Biochemist: What are we looking at? The target is a VRR-NUC domain-containing protein from Nitrosomonadaceae, a family with a nuclease-like fold: MTVLRRAARVDANQSEIVEAFRKLGCSVLIISQLKNCCDLIVARGHTAAVEVKDGRLPPSKRQLTEGEMGFMHSWKGLYFIVESLDDVLRVVKELEA
The binder is an antibody Fv, heavy chain H: and light chain L:, numbered sequentially along each chain: VH: QVHLVQSGAEVKEPGSSVTVSCKASGGTFSTSAFSWVRQAPGQGLEWMGGINLKYGYTTSAQRFQGRVTFTADESTTTVYMDLSSLRSDDTAVYYCARAIDPSERRGMYANNFIFASWGQGTLVTVSS VL: EIVMTQSPATLSLSSGERATLSCRASRSVFSRLAWYQQKPGQAPRLLIYDVSNRATGFSARFAGSGSGTEFTLTISSLQSEDSAIYYCQQDLGVNDITFGQGTKVEIK

The two are predicted to dock like this:
């Protein structure tokens, strides 16, 4: 039965990104269900808002929505777009500094 | 090599508008981010805002909101800054600048405002 | 708005001396700090990004350090071609990109 996969496949990359952050010792709060918000709040030494995009998709499919742009413009702390596992490592490095 | 060539100097009346163009050559235009930075005579650098073509957004410094618009034309690889309601204290050199290639910052792109390439500058003089 | 404050305003030194330029942020900018060099009549030129990464074309005499709210640019042996104004700049957010007011470096 693949019902869970259908319900969760809106952002195919997110679960991999979350797992990577957690394996590297970060706290992760998933907020992707909220409208006009980023996908994750991620913390280690510092805290950041994180938007997840699938880096395997074409550039046209990785554009920011109007709500995502509004959130990014209003956020006064650390903000990252993460498209791959390599990006996770960079974010963790900046959160530890 | 990325080269940025700006439109020529302009003399404007108070209350009018100006458009400064910046033609980019080299690099990949559609994934680039461009900003505009101005410098009044004898003064420092002031970021005005810009356009991120990879993620499809514009942004501006609060003091210019409502007066400045940033656009791009992919077919001519040109970015534009429109500044309206000009005042004498808008007299400055206006630079366009292209953000450093994201690969230099380990792929972090949405808030990449490190300016590796600069145009030659455009003097805009607003009569007093 | 994050305010970047540079000191000193002017640094007047002899050729071969070590120059130390300071930049302070009004709140933490983490590692999101760049330095630019601007010579008279020219556009600014990227010198250092993300605190300590030297841009292509600059000598290893230029070194950046710091984190959070306090940053330093060091020129280890000042040359005549280093006479310029140096600006620090933070890029923490997407609508609040600010430069310091500049430090002018002069060769006596």
């Amino acid at each position: 039965m693949t019902v869970l996969r259908r319900a969760a496949r809106v952002d195919a990359n997110q679960s991999e990104i979350v797992e990577a952050f957690r394996k590297l010792g970060c706290s992760v709060l998933i907020i992707s269900q909220l409208k006009n918000c980023c996908d994750l709040i991620v913390a280690r030494g510092h805290t950041a808002a994180v938007e997840v995009k699938d880096g395997r998709l074409p550039p046209s499919k990785r554009q920011l929505t109007e709500g995502e742009m509004g959130f990014m413009h209003s956020w006064k702390g650390l903000y990252f777009i993460v498209e791959s596992l390599d990006d996770v490592l960079r974010v963790v490095k900046e959160l530890e500094a | 090599q990325v080269h940025l060539v700006q439109s020529g100097a302009e003399v404007k009346e108070p209350g009018s508008s100006v458009t400064v163009s910046c033609k980019a050559s080299g690099g990949t235009f559609s994934t680039s981010a461009f900003s505009w930075v101005r410098q009044a005579p004898g003064q420092g650098l002031e970021w005005m805002g810009g356009i991120n073509l990879k993620y499809g957004y514009t942004t501006s410094a609060q003091r210019f909101q409502g007066r400045v618009t940033f656009t791009a034309d992919e077919s001519t690889t040109t970015v534009y800054m429109d500044l309206s309601s000009l005042r004498s204290d808008d007299t400055a050199v206006y630079y366009c600048a292209r953000a450093i290639d994201p690969s230099e910052r380990r792929g972090m792109y949405a808030n990449n405002f490190i300016f590796a390439s600069w145009g030659q500058g455009t003097l805009v003089t607003v009569s007093s | 708005e994050i305010v970047m404050t540079q000191s000193p305003a002017t640094l007047s030194l002899s050729s071969g001396e070590r120059a130390t330029l300071s930049c302070r942020a009004s709140r933490s900018v983490f590692s999101r700090l760049a330095w630019y060099q601007q010579k008279p009549g020219q556009a600014p030129r990227l010198l250092i990004y993300d605190v300590s990464n030297r841009a292509t074309g600059f000598s290893a005499r230029f070194a950046g350090s710091g984190s959070g709210t306090e940053f330093t640019l060091t020129i280890s042996s000042l040359q005549s071609e280093d006479s310029a104004i140096y600006y620090c700049q933070q890029d923490l957010g997407v609508n609040d990109i600010t430069f310091g007011q500049g430090t002018k470096v002069e060769i006596k």

Structural biologist: One caution first: the structures and the verdicts alike are computed estimates of interface quality, with no experiment behind them. Residues without a prefix are the target's. Its site mixes greasy patches (Leu64, Met69, Met72, Leu78, Phe80, Ile81) with charge: Arg62, Lys76 and Arg90 against Glu83, Asp87 and Glu94. In the starting model, H:Tyr55 and H:Tyr57 in CDR-H2 cover Leu64 and its neighbours, CDR-H3 lies along Tyr79 to Ile81 and Arg90, and the light chain reaches His46, His73, Lys76 and Glu94.

Biochemist: The starting design is the incumbent. Round one: H: methionine 108 to arginine in CDR-H3, with L: serine 31 to tyrosine in CDR-L1. Keep or toss, binding-wise?

Structural biologist: Toss; predicted binding worsens. H:Met108 rests on Phe80 and Arg90. The arginine forms salt bridges with Glu83 and Asp87 but sits near Arg90, and that like charge may offset the gain. L:Tyr31 loses serine's slight contact with Glu94 and Ala97. The two mutations can't be separated.

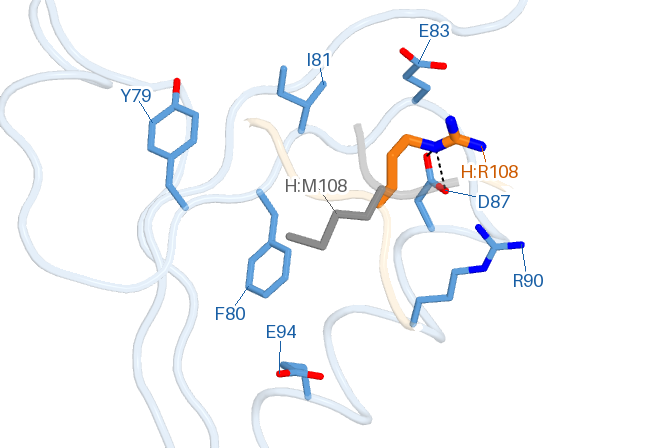
Close-up of H: methionine 108 to arginine near Phe80, Glu83, Asp87 and Arg90, with the old side chain gray, the new one orange and the target blue. Throughout, dashed lines are the polar contacts of just the one model drawn; some don't hold up in repeat predictions, and the text doesn't count them.

Biochemist: Next, H: tyrosine 55 to lysine and H: arginine 105 to serine. If the binder carried both, would its binding to the target get stronger?

Structural biologist: No, it is predicted to stay about the same. H:Tyr55 touches Leu64, Ile81 and Glu83, with a hydrogen bond to Glu83; the lysine only grazes Gln63 and Ile81. H:Arg105 sits close to Arg90, so swapping it for serine removes a like charge, which may compensate. The incumbent stays.

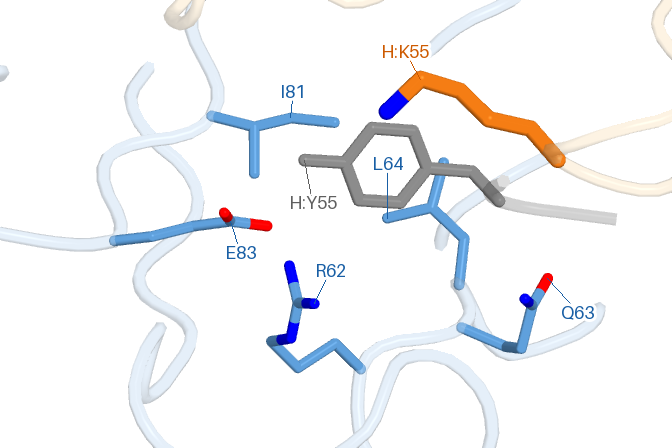
Close-up of H: tyrosine 55 to lysine, with Leu64, Ile81 and Glu83 among the target residues drawn.

Biochemist: Now a single mutation, H: tyrosine 57 to arginine. That tyrosine lies against Leu64, Met69 and Met72. Is predicted binding lower or higher afterwards?

Structural biologist: Lower, by a large margin in the prediction. The model no longer settles on a trustworthy arrangement, so there are no new contacts to read. A likely reason is that a charged side chain suits this greasy patch poorly.

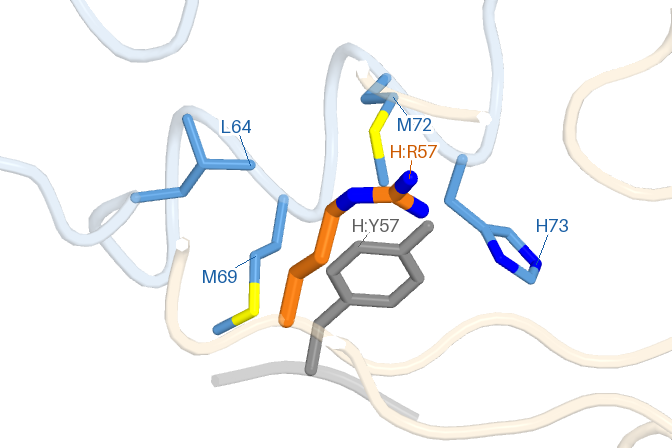
Close-up of H: tyrosine 57 to arginine, with Leu64, Met69, Met72 and His73 drawn.

Biochemist: Imagine a version that differs from the incumbent only by H: tyrosine 55 to leucine and L: serine 31 to glycine. How would its affinity compare?

Structural biologist: Much lower than the incumbent's, by prediction. Again no reliable pose emerges. Leucine is greasy enough for Leu64 and Ile81 but has no polar group for Glu83, which may matter. The glycine came along too, so the blame is shared.

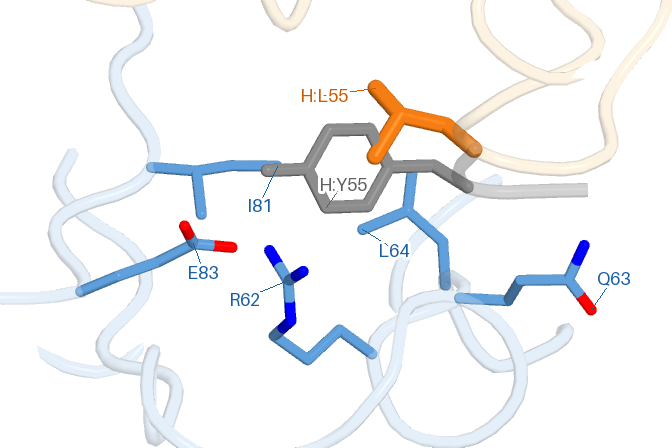
Close-up of H: tyrosine 55 to leucine, with Leu64, Ile81 and Glu83 among the target residues drawn.

Biochemist: Is H: tyrosine 55 to isoleucine, together with L: phenylalanine 30 to tyrosine, an upgrade over the incumbent?

Structural biologist: No, it's a predicted downgrade. L:Tyr30 keeps phenylalanine's contacts with His46 and Leu78. H:Ile55 keeps only Ile81, losing Leu64 and the hydrogen bond to Glu83, which a purely greasy side chain can't replace. That can't be the whole story, since the lysine lost that bond too and its design held level.

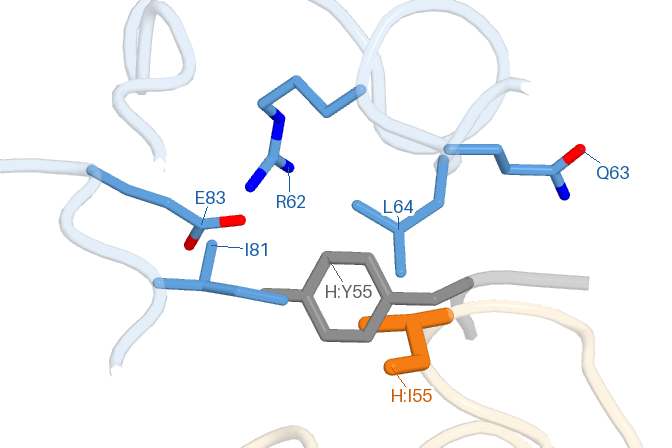
Close-up of H: tyrosine 55 to isoleucine, with Leu64, Ile81 and Glu83 among the target residues drawn.

Biochemist: On to CDR-H3: H: glutamate 104 to serine and H: alanine 110 to phenylalanine. Keep or toss?

Structural biologist: Toss; binding is predicted to worsen. Position 104 has no steady contact before or after. H:Phe110 keeps alanine's contacts with Tyr79 and Ile81 and adds Met72, so the contacts alone don't explain the loss.

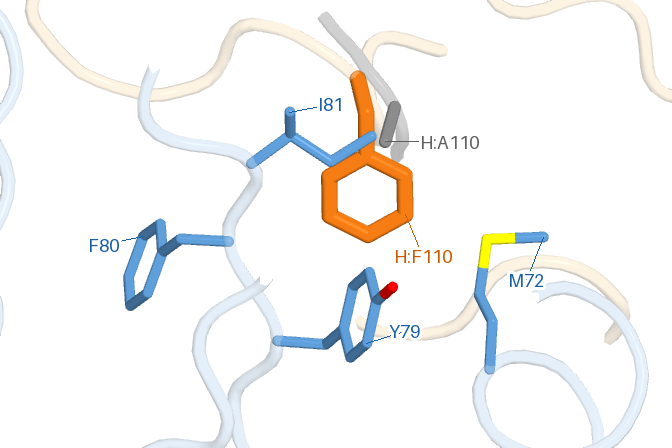
Close-up of H: alanine 110 to phenylalanine, with Met72, Tyr79, Phe80 and Ile81 drawn.

Biochemist: What if the incumbent took H: leucine 53 to serine and H: tyrosine 55 to leucine? Would binding get stronger?

Structural biologist: No, the prediction is that it would weaken badly. No dependable pose survives. H:Leu53 only grazes Gln63 in the incumbent, while H:Tyr55 has the broader contacts, so losing the tyrosine is the likelier problem, though this pair doesn't prove it.

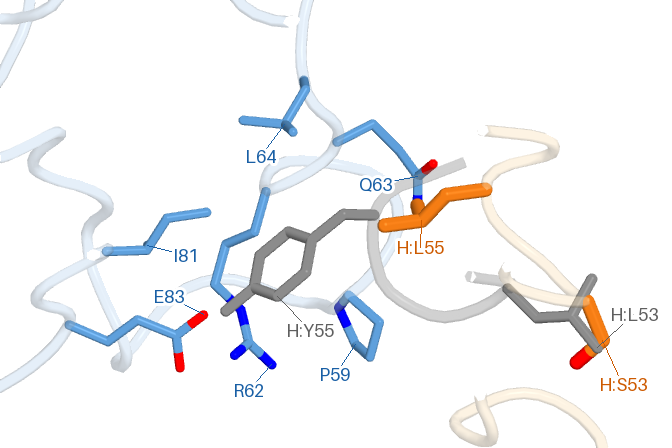
H: tyrosine 55 to leucine and H: leucine 53 to serine, the variant laid onto the earlier design's pose, with Gln63, Leu64, Ile81 and Glu83 among the target residues drawn.

Biochemist: Take H: tyrosine 57 to threonine with L: phenylalanine 30 to tryptophan. Is binding lower or higher?

Structural biologist: Far lower, as predicted, and once more without a pose to trust. Threonine is probably too small to cover Leu64, Met69 and Met72 as tyrosine does. The tryptophan's share is unknown.

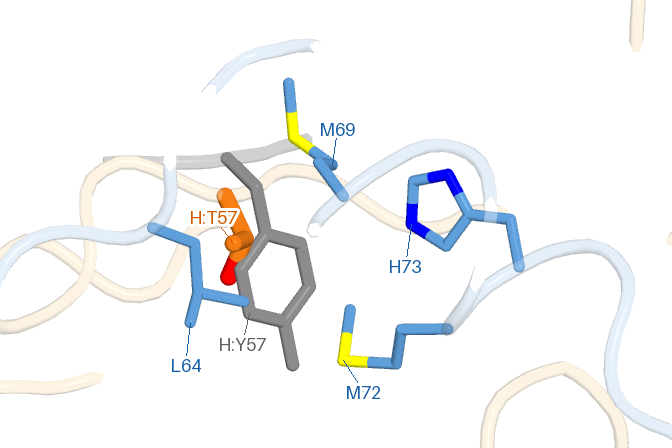
Close-up of H: tyrosine 57 to threonine, with Leu64, Met69, Met72 and His73 drawn.

Biochemist: Imagine the incumbent with only H: alanine 110 to tryptophan and H: asparagine 111 to methionine. How does its affinity compare?

Structural biologist: Roughly unchanged, by prediction. H:Trp110 stays on Ile81 and its side chain hydrogen-bonds to that residue's backbone, but Tyr79 passes to H:Met111. Meanwhile H:Met108 loses Arg90. Gains and losses plausibly cancel, and the incumbent stays.

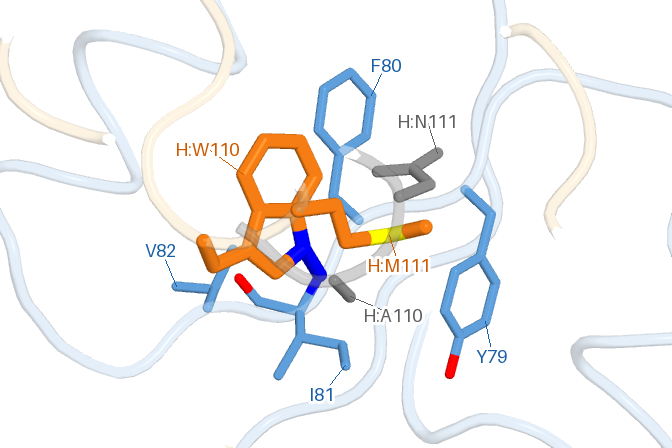
H: alanine 110 to tryptophan and H: asparagine 111 to methionine, the old binder laid onto the new pose, with Tyr79, Phe80, Ile81 and Val82 drawn.

Biochemist: H: methionine 108 to alanine, plus L: glycine 93 to valine in CDR-L3. An upgrade?

Structural biologist: Yes, a predicted upgrade, and the new incumbent. H:Ala108 gives up methionine's contact with Arg90 and only skims Phe80. L:Val93 gains Lys76, where glycine touched nothing, and H:Thr59 now hydrogen-bonds to His73. The added contacts may outweigh the lost one, but neither mutation can claim the credit alone.

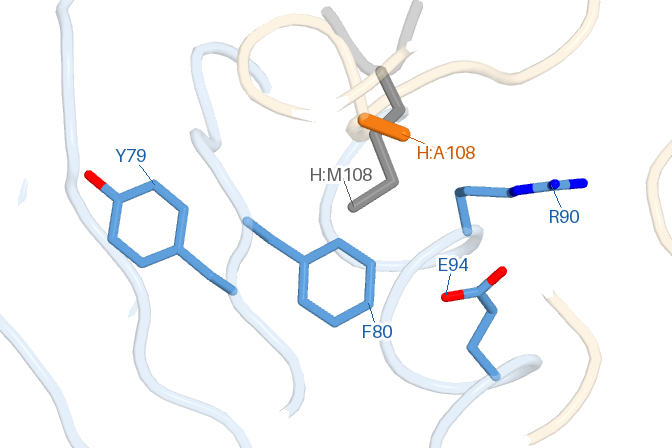
Close-up of H: methionine 108 to alanine, with Tyr79, Phe80, Arg90 and Glu94 drawn.

Biochemist: Starting from that design, H: tyrosine 57 to tryptophan and H: glycine 107 to leucine. Keep or toss?

Structural biologist: Toss; predicted binding worsens. H:Trp57 keeps all of tyrosine's contacts: Leu64, Met69 and Met72. H:Leu107 moves from grazing Phe80 and Arg90 to resting on Glu94, a poor match for a greasy side chain. That may be the cost, but the pair leaves it open.

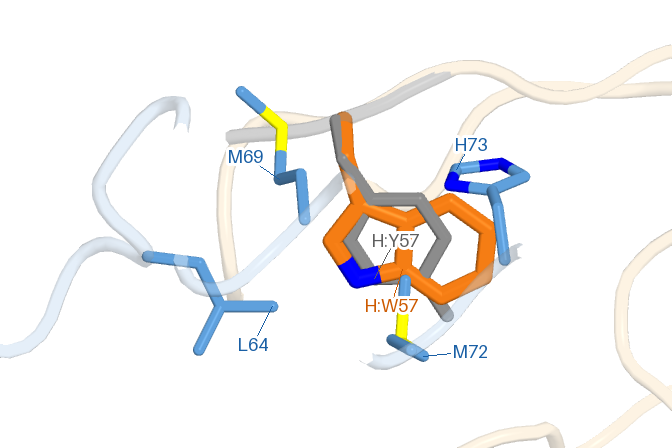
Close-up of H: tyrosine 57 to tryptophan, with Leu64, Met69, Met72 and His73 drawn.

Biochemist: A single mutation, L: asparagine 95 to aspartate. Would binding get stronger?

Structural biologist: Yes, it is predicted to get stronger, and this becomes the incumbent. The asparagine side chain hydrogen-bonds to the backbone of His73; the aspartate gives that up and lies lightly by Lys76, where its negative charge plausibly suits. Contacts from H:Thr58 and H:Thr59 to His73 go, while H:Pro102 and H:Gly107 gain backbone hydrogen bonds to Arg90, and L:Ser31 gains one to Glu94.

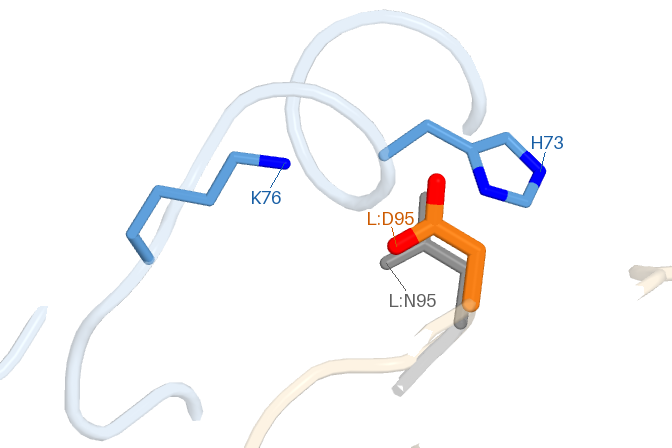
Close-up of L: asparagine 95 to aspartate, with His73 and Lys76 drawn.

Biochemist: With the aspartate in place, H: tyrosine 55 to asparagine and H: serine 103 to asparagine. Lower or higher?

Structural biologist: Much lower, in the prediction. The whole pose shifts. H:Asn55 leaves Leu64, Ile81 and Glu83 for faint contacts around Glu66 and His73, and H:Lys54 loses its salt bridge with Glu83. H:Asn103 picks up Gln63 and Leu64, without rescue. Asparagine is perhaps too small to do the tyrosine's job, though two mutations changed here.

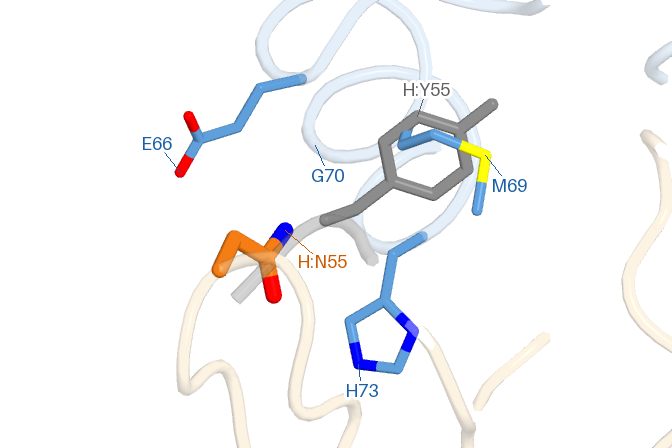
H: tyrosine 55 to asparagine, the old binder laid onto the new pose, with Glu66, Met69, Gly70 and His73 drawn.

Biochemist: Imagine only H: alanine 116 to aspartate, late in CDR-H3. How would affinity compare?

Structural biologist: Comparable, by prediction, so the incumbent stays. Neither side chain has a steady target contact, which fits a flat result. H:Thr58 does regain its backbone hydrogen bond to His73, with no visible benefit.

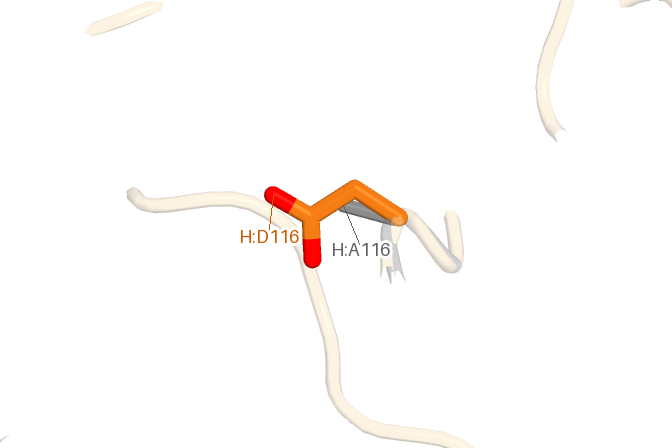
Close-up of H: alanine 116 to aspartate, with no target residue close enough to be drawn.

Biochemist: Is L: valine 93 to proline an upgrade?

Structural biologist: No, a predicted downgrade, and this time one mutation is responsible. Proline loses valine's contact with Lys76. Elsewhere H:Pro102 drops its hydrogen bond to Arg90, and H:Arg106 its salt bridge with Glu94, which L:Arg32 takes up instead. Proline's rigidity may disturb the loop.

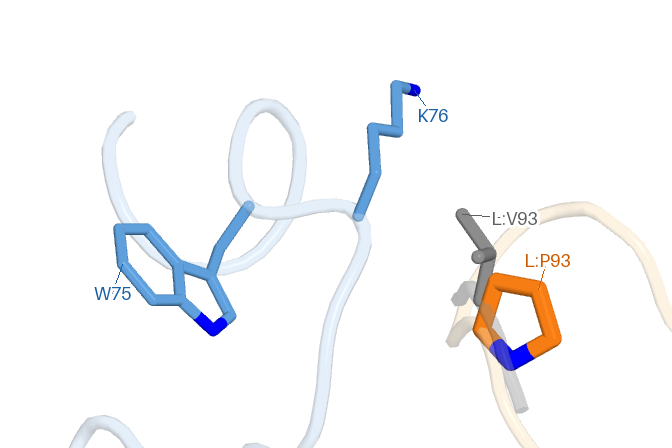
Close-up of L: valine 93 to proline, with Trp75 and Lys76 drawn.

Biochemist: H: asparagine 52 to aspartate and L: isoleucine 97 to valine. Keep or toss?

Structural biologist: Keep; binding is predicted to improve, and the pair joins the incumbent. Neither position steadily touches the target, before or after. H:Tyr109 gains Leu78 and L:Asp95 gains a hydrogen bond to His73, while L:Leu92 loses Leu78. Why these mutations would cause that, the contacts don't say.

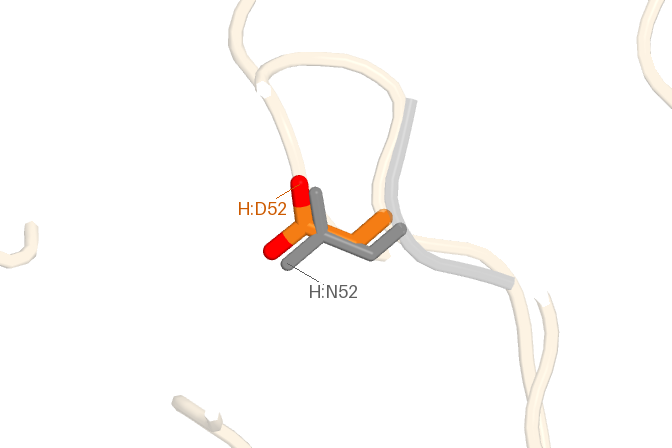
Close-up of H: asparagine 52 to aspartate, with no target residue close enough to be drawn.

Biochemist: H: glycine 107 to lysine with L: valine 93 to isoleucine. Would binding get stronger?

Structural biologist: No, it is predicted to weaken sharply. L:Ile93 still rests on Lys76. H:Lys107 gains a salt bridge with Glu94, but the backbone hydrogen bonds to Arg90 from positions 102, 105 and 107 all vanish. A bulky side chain where glycine was may push the loop away.

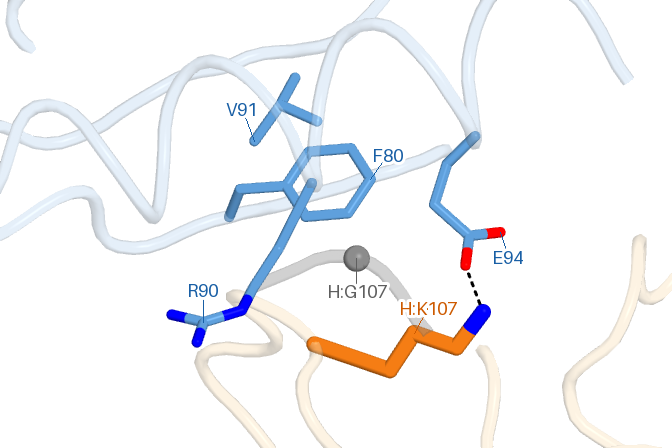
Close-up of H: glycine 107 to lysine, with Phe80, Arg90, Val91 and Glu94 drawn.

Biochemist: So which design stands at the end?

Structural biologist: The incumbent from the round with H:Asp52 and L:Val97, predicted to be far better than the start. It also carries H:Ala108, L:Val93 and L:Asp95: VH: QVHLVQSGAEVKEPGSSVTVSCKASGGTFSTSAFSWVRQAPGQGLEWMGGIDLKYGYTTSAQRFQGRVTFTADESTTTVYMDLSSLRSDDTAVYYCARAIDPSERRGAYANNFIFASWGQGTLVTVSS VL: EIVMTQSPATLSLSSGERATLSCRASRSVFSRLAWYQQKPGQAPRLLIYDVSNRATGFSARFAGSGSGTEFTLTISSLQSEDSAIYYCQQDLVVDDVTFGQGTKVEIK

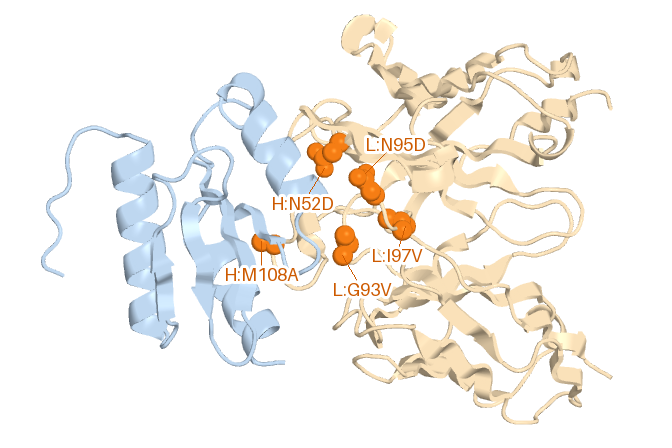
The whole final complex, target pale blue and binder pale orange, with the side chains that differ from the start as orange spheres.

Biochemist: What does this target want from a binder?

Structural biologist: The predictions favor a large aromatic at H:57, over Leu64, Met69 and Met72. Arginine fails there alone, threonine fails in a pair, and tryptophan keeps the contacts but is untested by itself. At H:55, tyrosine serves Leu64, Ile81 and Glu83 together; leucine, isoleucine and asparagine all come out worse in pairs, and only lysine, also paired, holds level.

In CDR-H3, they favor keeping glycine at H:107, where the backbone can bond to Arg90, and avoiding bulk there. Alanine serves well at H:108 and H:110, where larger side chains bring no clear gain, and an arginine at H:108 risks crowding Arg90.

On the light chain, they favor valine at L:93 against Lys76, not proline, and an acidic aspartate at L:95 near Lys76 and His73. An aromatic at L:30 suits His46 and Leu78. Glu94 welcomes partners such as H:Arg106 and L:Ser31. And the gain from H:52 and L:97 is a reminder that positions off the interface can matter for reasons the contacts don't reveal.